A nanobody against a DUF370 domain-containing protein

The starting design was a 121-residue nanobody that sat across helices and strands of its target, a DUF370 domain-containing protein from Bacillales.

Target sequence: MYVDVGFSNYVEANKIVTISRPDSSPIRRMAQKAKEEGRYIDLTQGKKTRSVIVSSDQKGTIIIGSAVQTSTIISRLDRARAKYDSASIGEIKTLELIGEGSSEQ

Starting design: QVQLQESGGGLEQPGGSLRLSCATSGVDLNRAMMGWYRQAPGKQRELVATFLNPSLTDYADFVEGRFTISRDNAKNTVYLQMNGLRPEDTAVYYCHANFLSIRSGRILDYWGQGTQVTVSS

A model of the two together, with the target as the first chain:
């Protein structure tokens, strides 16, 4: 299951550790460290960072800056999960279950 | 059911050491941002240390290299090694877990009940 984190950039939901506002104290410090170590991905296309996504797998941790608000990403996750659960009862009709198009909010 | 239980607090002298433990259940430590916070009487709770993985940890400025956060996945436990203790480190120390729940799709925060650390003056 994937979620659009802005401009049709998708993040795999099962790799998300957490999503936070960029000014949260632990996130701010970790994001700065990740930038210094080359493990930060800026997906804002120059717009204001409104959320920070911590993504982790066995290869390592990537910190992602998004221009989409944290609450919007969470709503997209909820919507995608609800549509996925409906489709998993044996009926798959559309790819609309994979979030909407690009959004810079 | 998520549960966080701290232990290892106590009374210590300045310059002494303590090791705090946070035993966890219902948390996948590989997919959670773990942390230690502290709250002194009359003060707001403040961040002490954050652990995401062995190569991505962070500490509050006041730690000044004296504390080390770590994780033992086999024991489902997060630790705070506290060295060079000072009277101003006196506080209740809380374990914290923050993660995206895949089942609910929500960002969740869990807190332990706390363990008291007292450093005599």
């Amino acid at each position: 299951m994937y979620v659009d984190v802005g401009f049709s950039n998708y993040v795999e939901a099962n790799k998300i550790v957490t999503i936070s506002r960029p000014d949260s104290s632990p996130i701010r410090r970790m994001a700065q460290k990740a930038k210094e170590e080359g493990r930060y991905i800026d997906l804002t296309q120059g717009k204001k960072t409104r959320s920070v996504i911590v993504s982790s797998d066995q290869k390592g941790t990537i910190i992602i800056g998004s221009a989409v608000q944290t609450s919007t990403i969470i709503s997209r996750l909820d919507r995608a999960r609800a549509k996925y659960d409906s489709a998993s009862i044996g009926e798959i009709k559309t790819l609309e279950l994979i979030g909407e198009g690009s959004s810079e909010q | 059911q998520v549960q966080l239980q701290e232990s290892g607090g106590g009374l210590e002298q300045p310059g002494g050491s303590l090791r705090l433990s946070c035993a966890t259940s219902g948390v996948d430590l590989n997919r959670a941002m773990m942390g230690w916070y502290r709250q002194a009487p009359g003060k707001q709770r403040e961040l002490v240390a954050t652990f995401l993985n062995p190569s991505l940890t962070d500490y509050a400025d006041f730690v000044e290299g004296r504390f080390t956060i770590s994780r033992d996945n086999a024991k489902n436990t997060v630790y705070l090694q506290m060295n060079g203790l000072r009277p101003e480190d006196t506080a209740v120390y809380y374990c914290h877990a923050n993660f995206l729940s895949i089942r609910s799709g929500r960002i969740l925060d869990y807190w332990g009940q706390g363990t008291q650390v007292t450093v005599s003056s």

All structures and binding effects described here were computed, not measured. Residues are numbered sequentially along each chain, without an antibody scheme.

In the binder's CDR2 loop, Leu52 and Leu56 lay against target Met30 and Thr61, while Asp58 and framework Asp61 formed salt bridges with target Arg29. In CDR3, Leu100 rested on target Ile16 and Leu77, and Ile107 on Thr18, Ile19 and Ile74. From CDR1, Arg31 hydrogen-bonded to the target backbone.

Introducing p.Thr50Ile and p.Ile102Val into the binder lowered its predicted affinity. Thr50 in CDR2 had lain against target Pro26 and Met30, while Ile102 in CDR3 had grazed Ala13, Asn14 and Arg81. The design could not be placed reliably, and neither mutation could be blamed alone. The starting design remained the parent sequence, the one on which further mutations were made.

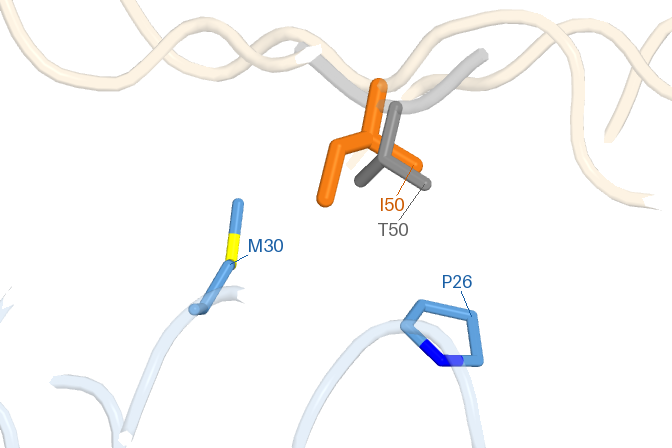
The p.Thr50Ile site with target Pro26 and Met30, showing the old side chain in gray, the new in orange and target residues in blue. In every panel, a dashed line is a polar contact in that particular model; some don't hold up in repeat predictions, and the text doesn't count them.

Incorporating p.Phe99Glu was predicted to reduce affinity sharply. Phe99 in CDR3 had only brushed target Val17 and Thr18, so its contacts did not explain the loss, and the design had no dependable binding geometry. The ring may have supported the loop's shape.

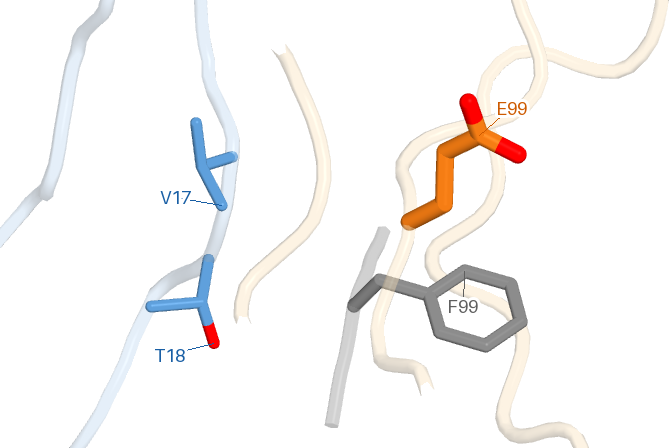
The p.Phe99Glu site with target Val17 and Thr18.

Against the parent sequence, the p.Leu56Phe design won on predicted affinity. Leucine at this CDR2 position had touched target Met30, Lys33 and Thr61; phenylalanine kept these and reached Ala34 and Ile63. The larger ring probably filled the space between helix and strand more completely. The mutation was carried forward.

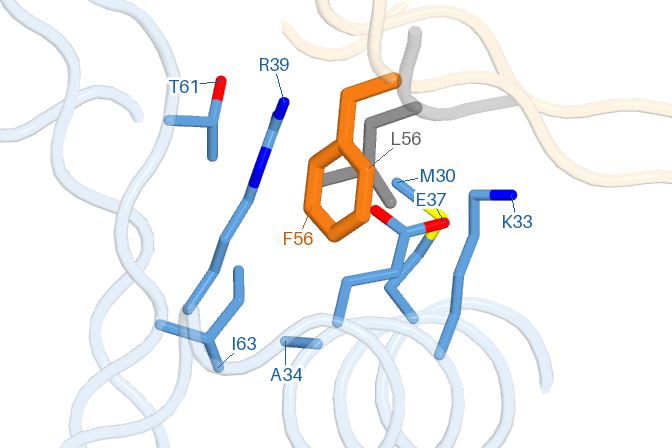
The p.Leu56Phe site with target Met30, Lys33, Ala34, Thr61 and Ile63.

Given p.Ser104Arg, the design was expected to surpass the parent sequence in binding. The backbone of Ser104 in CDR3 had hydrogen-bonded to target Arg81, whereas arginine found no lasting partner, so the local contacts did not explain the gain. Elsewhere, binder Leu52 gained contact with target Val17, and binder Ile102 with target Ala13. This design became the parent sequence.

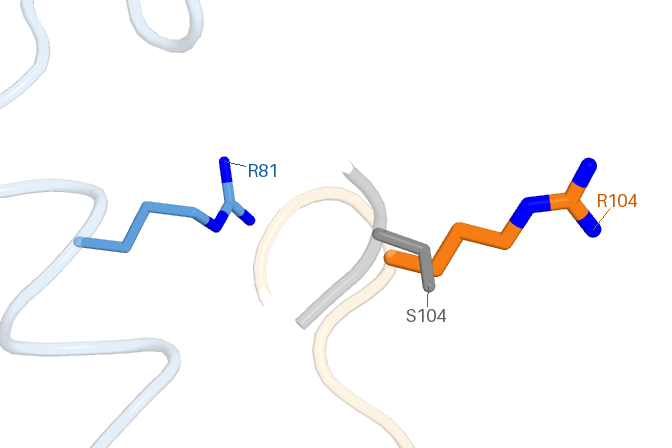
The p.Ser104Arg site with target Arg81.

Introducing p.Ile107Val left predicted affinity about the same. The shorter CDR3 side chain lost target Thr18 but retained Ile19 and Ile74, suggesting that the extra carbon of isoleucine contributed little. The parent sequence kept isoleucine.

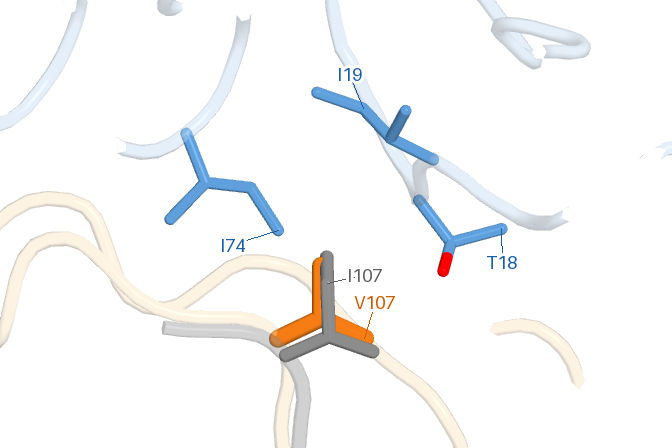
The p.Ile107Val site with target Thr18, Ile19 and Ile74.

Incorporating p.Leu100Glu was predicted to reduce affinity greatly. Leu100 had nestled against target Ile16 and Leu77 while its backbone hydrogen-bonded to that of Val17. No reliable complex emerged with glutamate, plausibly because a carboxylate is costly to strip of water and bury among hydrocarbon side chains.

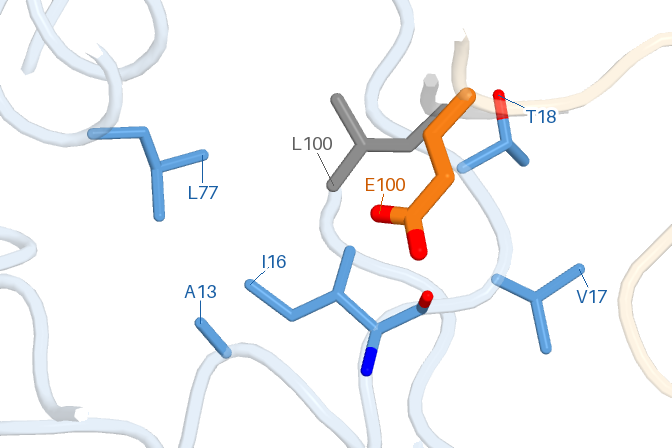
The p.Leu100Glu design laid onto the earlier pose, with target Ile16, Val17 and Leu77.

Against the parent sequence, the p.Phe56Leu reversion lost heavily on computed affinity. In the parent model, the ring touched target Met30, Lys33, Ala34, Arg39 and Thr61; leucine held only Met30 and Thr61. A new salt bridge from binder Arg104 to target Glu100 evidently did not compensate, and phenylalanine stayed.

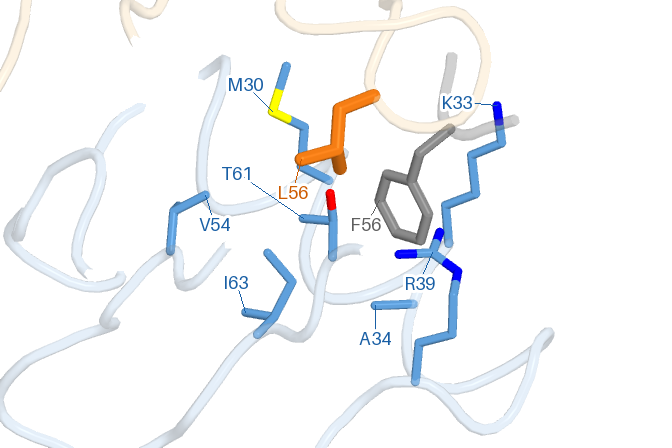
The p.Phe56Leu site with target Met30, Lys33, Ala34, Arg39 and Thr61.

Given p.Asn98Lys, the design was expected to fall far short of the parent sequence in binding. Asn98 in CDR3 had hydrogen-bonded to target Thr18; lysine lay along Thr18 and bonded to Ser20 instead. A long, charged side chain seemed to suit this site less well than a compact amide.

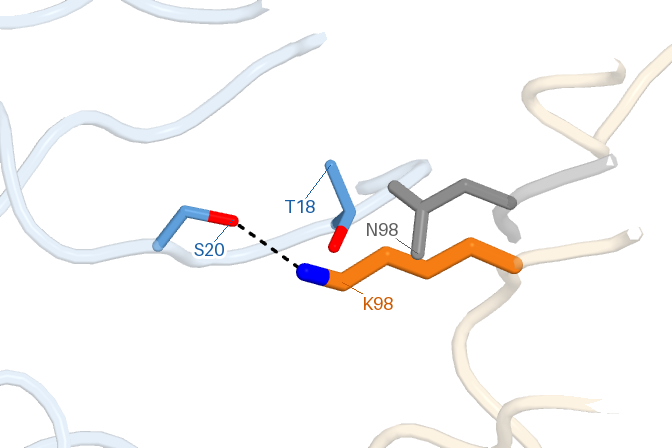
The p.Asn98Lys site with target Thr18 and Ser20.

Introducing p.Thr50Arg lowered predicted affinity steeply. Thr50 had rested on target Met30, and the arginine design could not be positioned with confidence. Its bulk may have crowded the target helix, with its charge perhaps unwelcome near target Arg29.

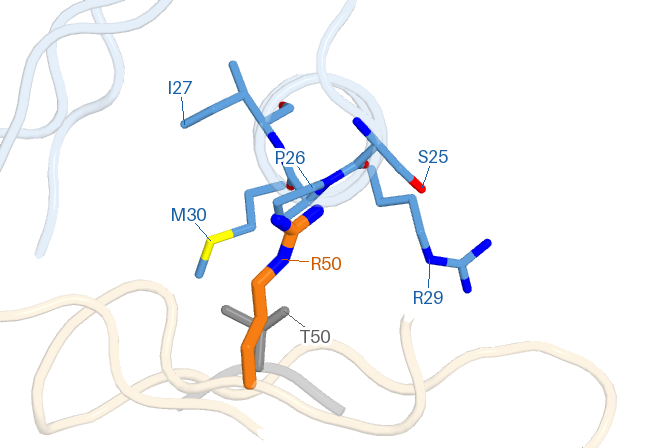
The p.Thr50Arg design laid onto the earlier pose, with target Pro26, Arg29 and Met30.

Incorporating p.Arg31Met and p.Gly105Ala was predicted to boost affinity. In CDR1, methionine exchanged arginine's hydrogen bond to the backbone of target Asn14 for packing against Lys15 and Val17. In CDR3, glycine had only skimmed target Ile74 and Asp78, whereas alanine settled against Asp78. Added packing at either site could have helped, and both mutations entered the parent sequence.

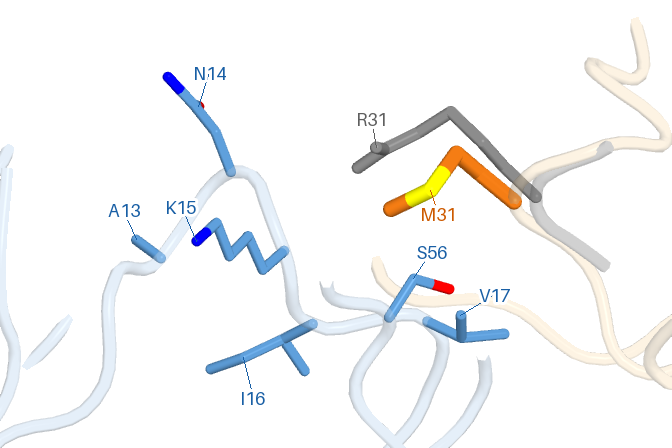
The p.Arg31Met site with target Asn14, Lys15 and Val17.

Against the parent sequence, the p.Ser101Asp design roughly tied on predicted affinity. Neither residue at this CDR3 position made persistent contact with the target, which may be why the charge was tolerated. Serine was retained.

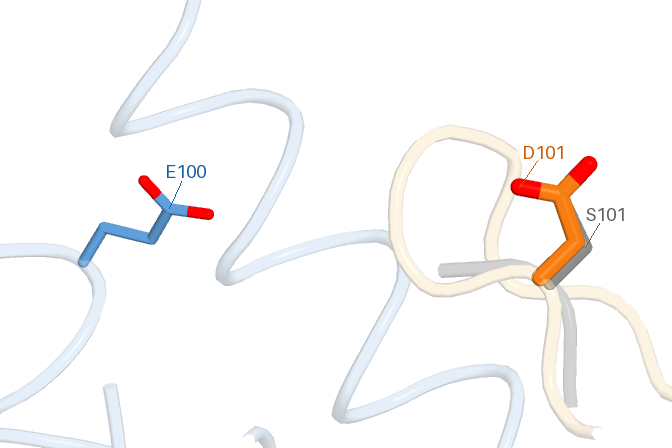
The p.Ser101Asp site with target Glu100.

Given p.Asn98Arg and p.Ser101Tyr, the design was expected to bind less well than the parent sequence. Arginine kept a hydrogen bond to target Thr18 and added others to Ser20 and the Ile19 backbone, while tyrosine, like serine, had no stable partner. The contacts did not explain the loss. It echoed the result with lysine, although tyrosine could have contributed.

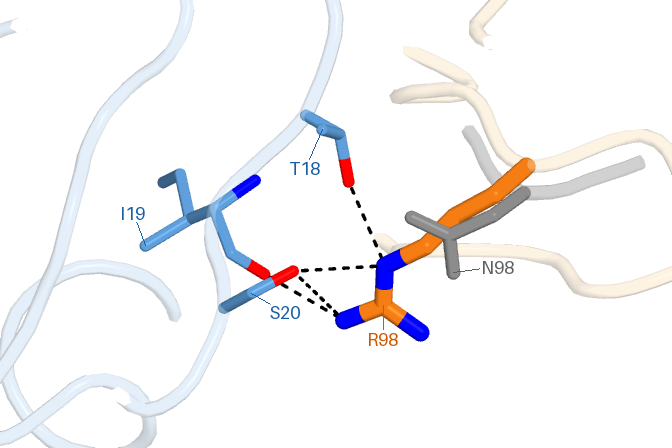
The p.Asn98Arg site with target Thr18, Ile19 and Ser20.

Introducing p.Phe99Asp greatly lowered predicted affinity. As with glutamate, a ring that scarcely met target Val17 and Thr18 was replaced, and no trustworthy complex resulted. The two designs could not distinguish a need for the ring from intolerance of negative charge.

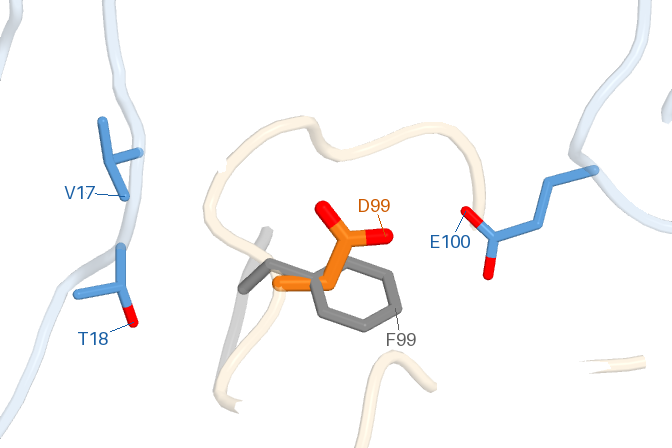
The p.Phe99Asp design laid onto the earlier pose, with target Val17, Thr18 and Glu100.

Incorporating p.Ala105Val was predicted to leave affinity essentially unaltered. Alanine had touched target Asp78, and valine also reached Ile74, Leu77 and Arg81 along the same helix. The wider contact brought no evident benefit, and alanine stayed.

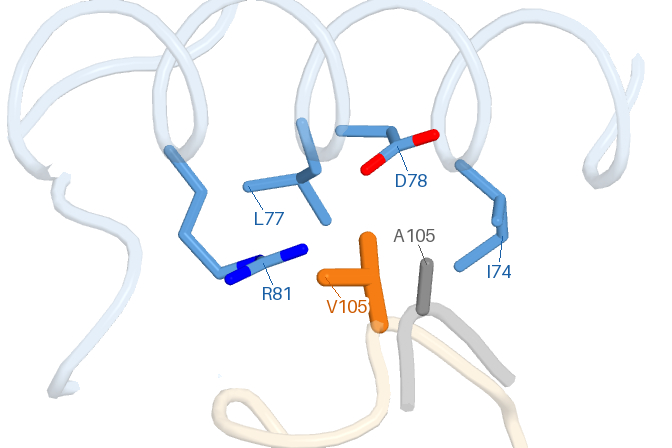
The p.Ala105Val site with target Ile74, Leu77, Asp78 and Arg81.

Against the parent sequence, the design with p.Met31Arg and p.Phe56Leu lost on modelled affinity. Arginine left target Lys15 and Val17 for Asn14, while leucine gave up Ala34 and Ile63 and touched Lys33. The loss agreed with the earlier results at binder position 56, but left the role of position 31 unresolved.

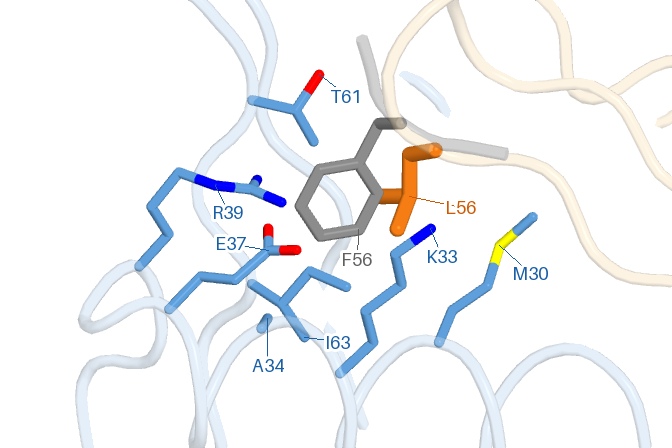
The p.Phe56Leu site with target Met30, Lys33, Ala34, Thr61 and Ile63.

Given p.Arg103Tyr, the design was expected to bind about as well as the parent sequence. Arg103 in CDR3 had leaned on target Leu95; with tyrosine, the binder backbone hydrogen-bonded to target Arg81 instead. The exchange appeared roughly even, and the mutation was not kept.

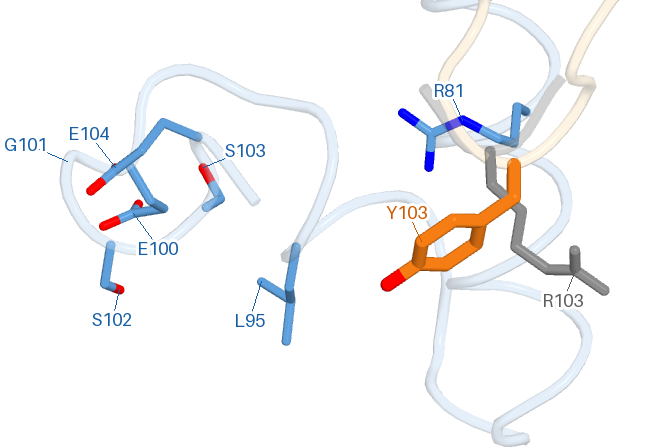
The p.Arg103Tyr site with target Arg81 and Leu95.

The best design overall carried p.Arg31Met, p.Leu56Phe, p.Ser104Arg and p.Gly105Ala. Its interface was modelled with confidence, and it was predicted to bind far better than the starting design.

Final design: QVQLQESGGGLEQPGGSLRLSCATSGVDLNMAMMGWYRQAPGKQRELVATFLNPSFTDYADFVEGRFTISRDNAKNTVYLQMNGLRPEDTAVYYCHANFLSIRRARILDYWGQGTQVTVSS

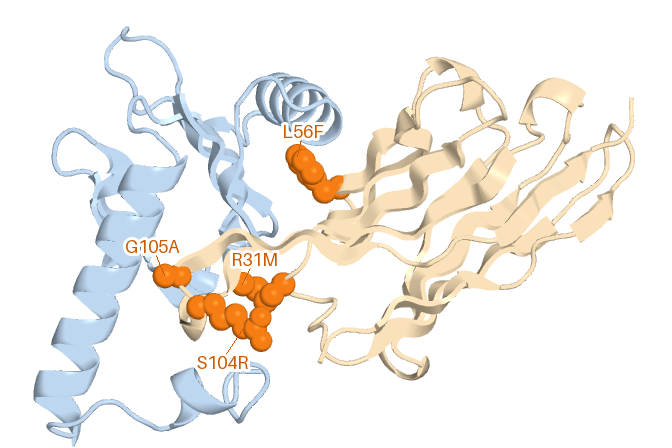
The whole final complex, with the target pale blue, the binder pale orange and side chains that differ from the start as orange spheres.

The predictions favored a binder that covered two largely nonpolar patches. In CDR2, phenylalanine was preferred to leucine at position 56, working beside Leu52 around target Met30. In CDR3, hydrophobic Leu100 met target Ile16 and Leu77, and either isoleucine or valine served at 107. Binder Phe99 was favored despite its slight contact, as were a compact amide at 98 and a small threonine at 50. Binder Asp58 and Asp61 paired with target Arg29 but were never varied.

Met31 and Ala105 were favored as a pair, and Arg104 without a clear structural reason, while binder positions 101, 103 and 105 each tolerated a substitution. The predictions argued against acidic residues at 99 or 100, long basic residues at 50 or 98, and assuming that more contacts mean tighter binding.